A phenylalanine on a helix of the target, a potassium channel domain-containing protein from Triparma, sits amid a cluster of binder side chains. Around it lie other aromatic rings, leucines and lysines. The binder is an 88-residue minibinder with three helices. All structures and outcomes here come from computation, and none has been measured experimentally.

Target sequence: MIPSVLKTILFFASCYYYLHNHLPSSPPHFNFTDDLFDPLYFSVTVSSTVGFGDLGPQTRLSKCVVMLQMCTTVFNVFNCIKGILSPQEEQGGGKGKKGKGKSQ

Starting design: GPGPLSPEEQKFLEELKKLVNDPKFQRALKITGIIFDTLDISIEIAIVYDLKAQGDPSPDDEKVIAIMTGLIIADTIDAIKDIKELKA

A model of the two together, with the target as the first chain:
Amino acid sequence: MIPSVLKTILFFASCYYYLHNHLPSSPPHFNFTDDLFDPLYFSVTVSSTVGFGDLGPQTRLSKCVVMLQMCTTVFNVFNCIKGILSPQEEQGGGKGKKGKGKSQ
Amino acid sequence: GPGPLSPEEQKFLEELKKLVNDPKFQRALKITGIIFDTLDISIEIAIVYDLKAQGDPSPDDEKVIAIMTGLIIADTIDAIKDIKELKA
């Protein structure tokens, strides 16, 4: 599997590229200066939840797309936390009898 | 045993583990993932189609087309896999 984080970064970087370069708006959707690198950089800063603030959305549409990336990122993090809290995914007991490591 | 933690901390941890391991909750997470994969595929196809339809893609447009084409394949594989796991 391609990791969900990389997939999310590349998907949204491509969306930001498309908005910036192929759906012109007044005002512009973003304050990008590099047509390819800045969409990628911005996508990484959003997916990492860092958000330096040097680049950002300037239209309602671009803000909605960023919000969607934030929601996707929270979902990915939640699935990661689920894996940490539940390391055994096997059905040890099956019926809810012992076998779930209880009684310790 | 769980002797080193306070009773409140141990109880909170047990309740979190119970939620995370709940089959209904796990199924809901899988369905949510399938929904995201389906939406991503639709958007990826739409953007690739529009970029190709313009008739004179730039070198950067061609890079994005290649990336999104790869994402279509990856998202489709993940969606099929998630559907199979949901039915199991």

At the start, binder helices 2 and 3 flank the target's F11 and run alongside its Y17, Y18 and H22. Helix 2 also covers target F75 and F78, while helix 1 meets K82, L85 and S86. Mutated positions always belong to the binder, and each trial is built on and compared with the best design so far.

In trial 1, F to L at position 36, D to N at 37 and E to D at 85 seem to leave predicted affinity intact. Leucine rests against target F75 as phenylalanine did, suggesting that this contact needs no aromatic ring. Position 37 gives up a marginal contact with target K7, and 85 stays clear of the interface. The starting design is retained.

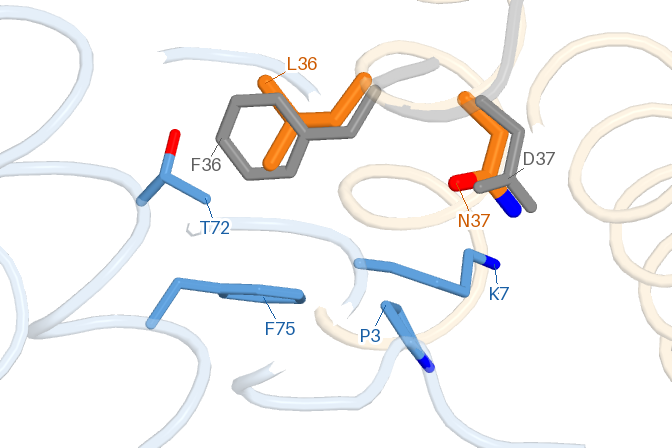
F to L at 36 and D to N at 37 near target K7 and F75, with old side chains gray, new ones orange and target residues blue. Throughout, dashed lines are the polar contacts of just the one model drawn; the text goes by what most predictions agree on, which may be fewer bonds.

Trial 2 combines L to D at position 29 with T to V at 32, and predicted affinity is about unchanged. Position 29 trades nonpolar contact with target F78 for a salt bridge to K82, while V32 only grazes target F75, which threonine lay against. Gains and losses may cancel, and neither mutation is kept.

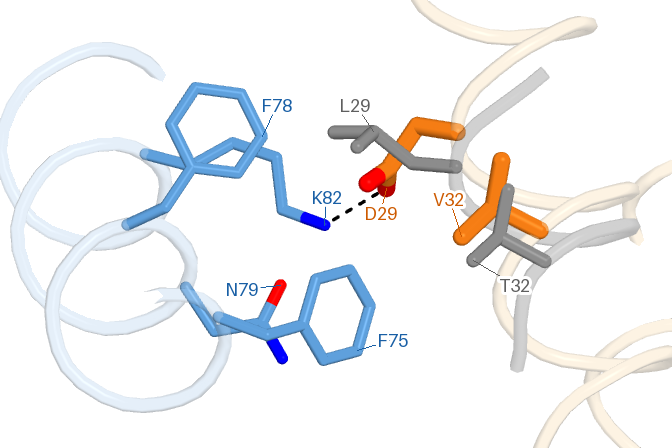
L to D at 29 and T to V at 32, with target F75, F78 and K82.

In trial 3, the model says V to A at position 20 and I to V at 43 leave the interface about as strong. Alanine loses target K82 but still touches L85, and valine still reaches target F11. The smaller side chains appear tolerable but are not adopted.

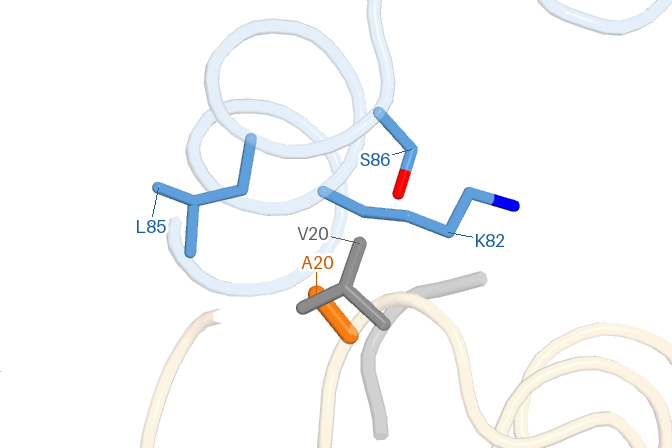
V to A at 20, with target K82, L85 and S86.

Taken together, L to Y at position 29, D to E at 60 and D to F at 78 appear to disfavor predicted binding in trial 4. Tyrosine extends from target F78 to F75, N79 and K82, hydrogen bonding to N79, and E60 stays against target Y17 and L36. Binder F78, however, forfeits the salt bridge to target K7. That loss is a plausible cause, although binder D40 now pairs with the lysine. The set is discarded.

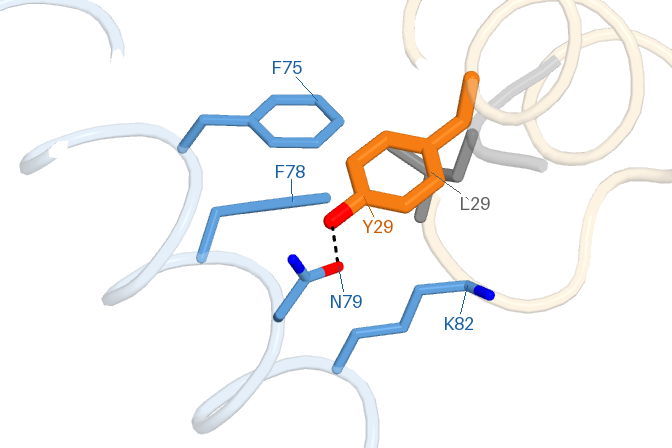
L to Y at 29, with target F75, F78, N79 and K82.

Trial 5, F to L at position 36 with L to H at 71, is likely to be severely detrimental to predicted binding. The model finds no reliable placement for the binder, so new contacts cannot be read. Since leucine at 36 was tolerated earlier, suspicion falls on 71, where a polar ring replaces a leucine nestled against target K7, L10 and F11. The pair is dropped.

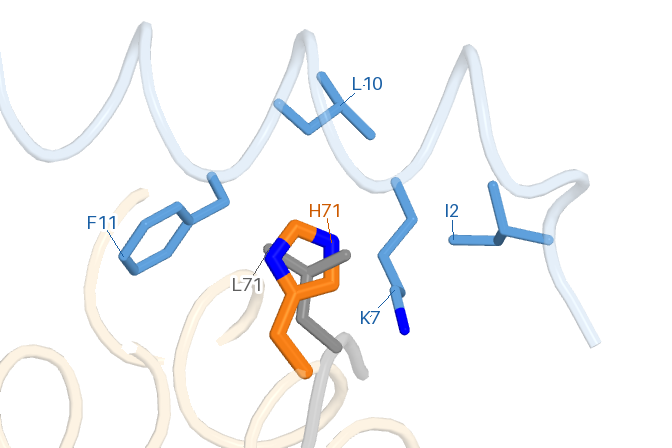
L to H at 71, with target K7, L10 and F11.

With T to I at position 32 and F to L at 36 in trial 6, computed affinity is essentially neither gained nor lost. Both positions still lean on target F75, a ring that seems to accept several kinds of neighbor. The starting design remains the best design so far.

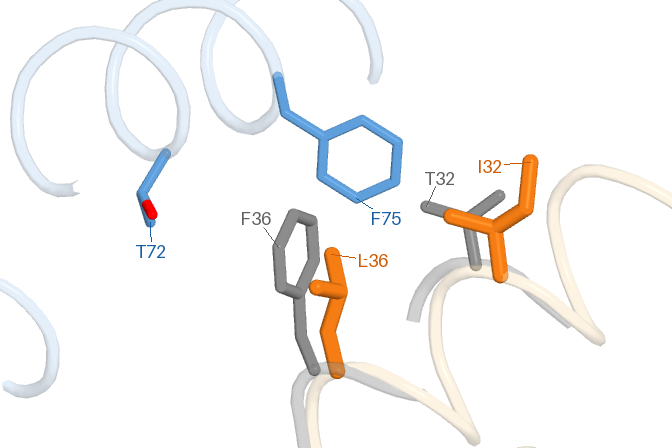
T to I at 32 and F to L at 36, with target T72 and F75.

In trial 7, D to E at position 50, Q to M at 54 and D to Y at 78 seem to diminish predicted affinity. E50 and M54 touch target Y18 and H22, respectively, but lack the former hydrogen bonds. Binder Y78 lies against target M1 instead of pairing with K7, which D40 picks up. Any of these polar losses could be responsible, and no mutation is retained.

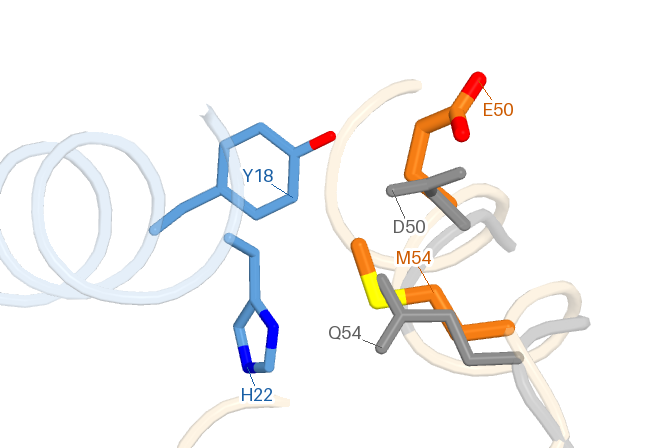
D to E at 50 and Q to M at 54, with target Y18 and H22.

Trial 8 makes L to S at position 29 and D to L at 50, which lower predicted affinity. Serine exchanges contact with target F78 for a hydrogen bond to K82. Leucine touches target Y18 but cannot hydrogen bond to it, and binder I47 and D40 lose target Y18 and F11, respectively. As in trial 7, the bond to Y18 may be missed. Both mutations are set aside.

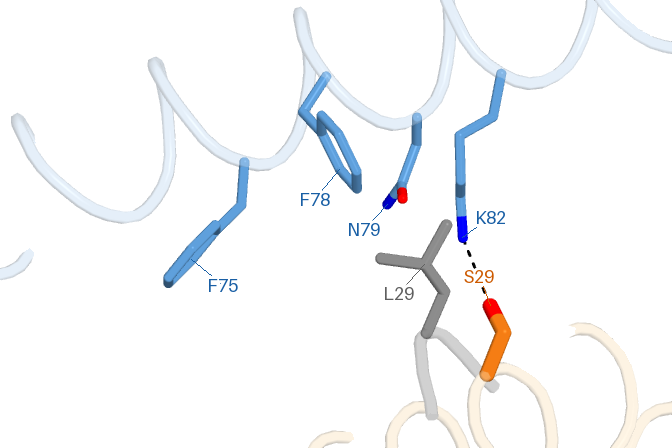
L to S at 29, with target F78 and K82.

In trial 9, the model says D to N at position 40 and I to P at 73 strengthen the interface. Asparagine sits against target F11 as aspartate did, and a neutral amide may be cheaper to bury beside that ring. Position 73 makes no lasting target contact, though proline could bend helix 3, and binder L16 gains contact with target L85. Neither mutation can be credited alone, and both enter the best design so far.

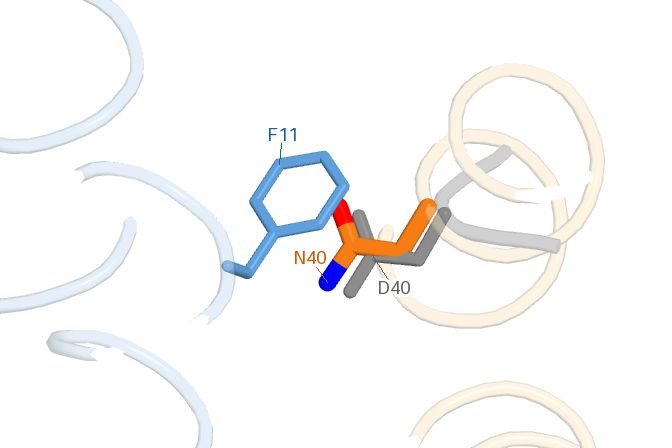
D to N at 40, with target F11.

As a group, L to V at position 13, K to R at 30 and D to P at 60 appear neutral for predicted binding in trial 10. Position 13 loses a faint contact with target L85, and 30 no longer holds a positive charge near target K82. Proline keeps aspartate's contacts with target Y17 and L36, so charge seems dispensable there. None is carried forward.

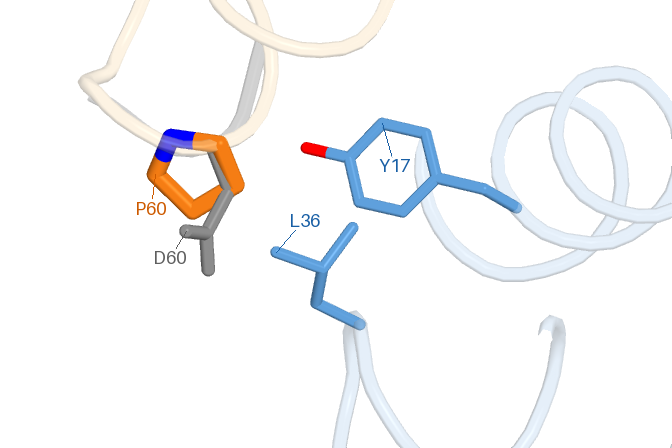
D to P at 60, with target Y17 and L36.

Trial 11, V to W at position 64 with D to I at 78, is predicted to be highly detrimental to binding. Tryptophan spreads beyond target S14 and Y17 to A13, L36, P39 and L40, and hydrogen bonds to the D35 backbone. Yet binder D60 loses target L36 and approaches the like-charged D35, while I78 merely brushes target K7. Crowding, the lost salt bridge or both may outweigh the added contact. The pair is rejected.

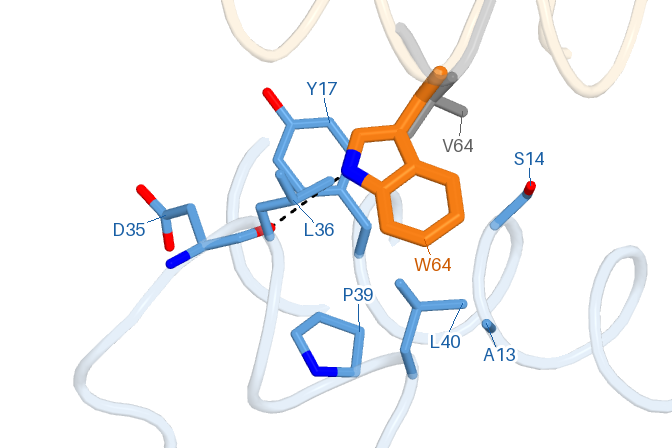
V to W at 64, with the old binder overlaid on the new pose beside target S14, Y17, D35 and L36.

As a result of E to I at position 44 and I to V at 67, computed affinity falls in trial 12. Isoleucine touches target F11 as glutamate did, valine settles more firmly against target L10, and binder K17 loses target L85. These small shifts do not clearly explain the decline. Neither mutation is kept.

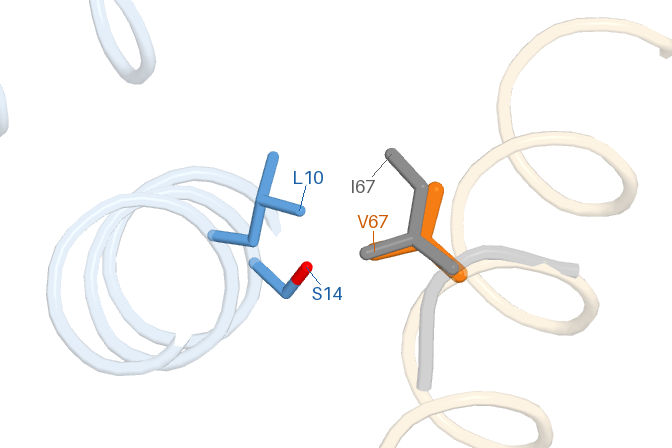
I to V at 67, with target L10 and S14.

In trial 13, L to F at position 29 and L to K at 71 seem to diminish predicted affinity sharply. Position 29, which touches target F75 in the best design so far, adds F78, N79 and K82. Lysine at 71 loses target L10 and brings positive charge beside target K7, whose salt bridges to binder D75 and D78 vanish. With trial 5, this suggests that 71 needs a nonpolar side chain. The pair is discarded.

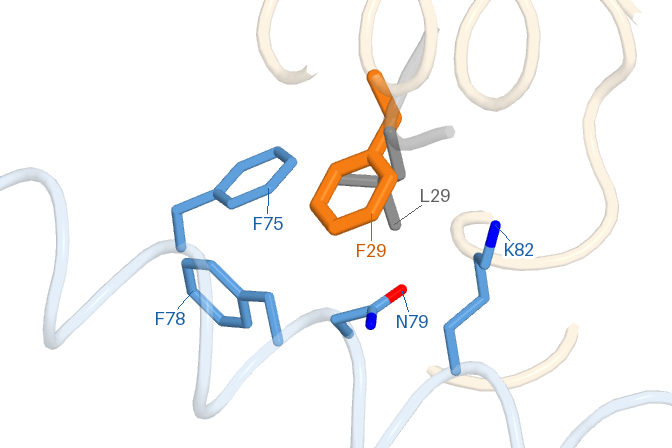
L to F at 29, with target F75, F78, N79 and K82.

Trial 14 introduces I to A at position 43, Q to Y at 54 and D to L at 61, and predicted affinity drops. Alanine still touches target F11, but binder I47 loses C15, and tyrosine abandons target H22. Leucine only skims target Y17 and H22, to which aspartate was hydrogen bonded. Losing these polar anchors is a likely cause, and the set is dropped.

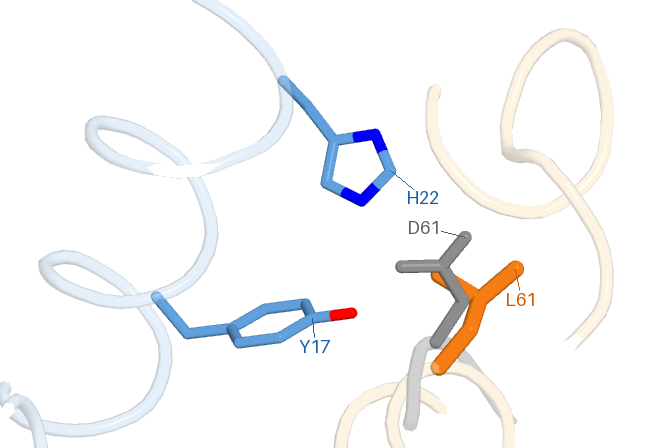
D to L at 61, with target Y17 and H22.

In trial 15, the model says F to L at position 36, Q to R at 54 and A to L at 79 strengthen the interface. Leucine at 36 remains against target F75, position 79 has no persistent target contact, and binder L16 gains target I81. Arginine lies along target H22 and hydrogen bonds to its backbone, whereas methionine and tyrosine formed no hydrogen bond there. It is a plausible contributor, though never tested alone. All three mutations join the best design so far.

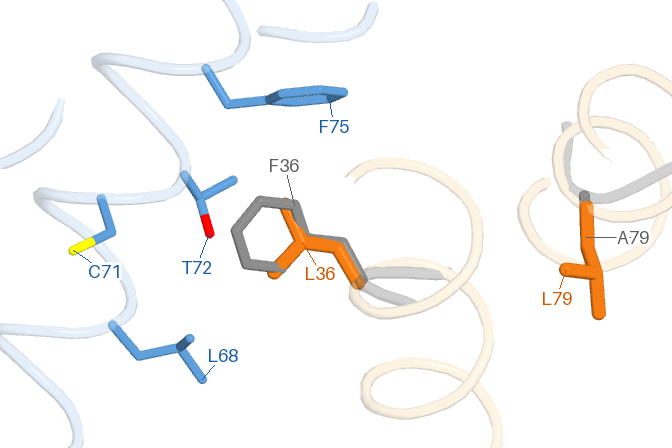
F to L at 36 and A to L at 79, with target L68, T72 and F75.

Together, D to N at position 37 and A to V at 74 appear neutral for predicted binding in trial 16. Asparagine gains a hydrogen bond to target K7, perhaps redundant beside the existing salt bridges. Valine, like alanine, only brushes K7, and loses a faint contact with target I2. Neither is adopted.

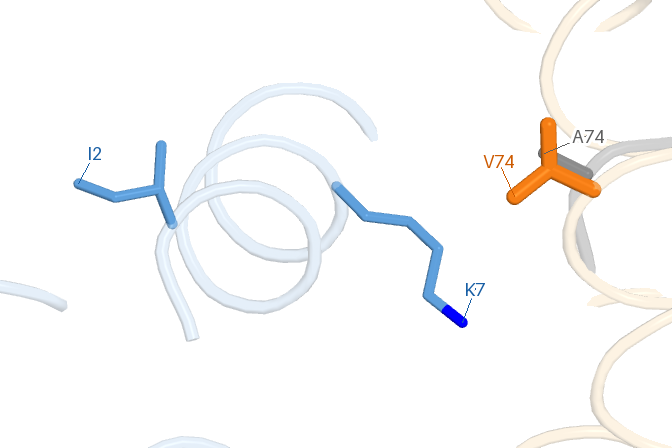
A to V at 74, with target I2 and K7.

The overall best is the design from trial 15, carrying L36, N40, R54, P73 and L79. Its interface is modelled with confidence, and it is predicted to bind better than the starting design.

Final design: GPGPLSPEEQKFLEELKKLVNDPKFQRALKITGIILDTLNISIEIAIVYDLKARGDPSPDDEKVIAIMTGLIPADTIDLIKDIKELKA

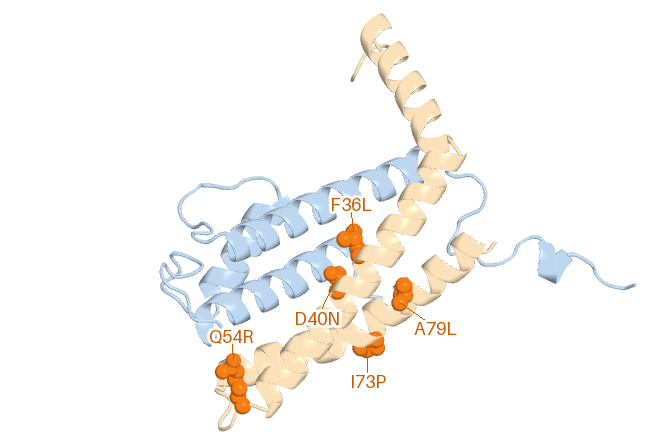
The whole final complex, with the target pale blue, the binder pale orange and side chains that differ from the start as orange spheres.

Bearing in mind that mutations were always tested in groups, the predictions favor nonpolar cover around target F11, flanked by polar anchors. Binder L71, together with I43 and M68, supplies that cover, and neutral N40 appears compatible with it. Acidic D75 and D78 complement target K7. Toward the other end, D50 hydrogen bonds to target Y18, D61 to Y17 and H22, and R54 to the H22 backbone, with compact V64 against S14 and Y17. Positions 32 and 36, facing target F75, seem content with medium-sized aliphatic side chains. The predictions argue against histidine or lysine at 71, hydrophobic replacements at 78, and surrendering the hydrogen bonds at 50, 54 or 61. Large rings at 29 or 64 add contacts, but appear only in designs predicted to bind less well.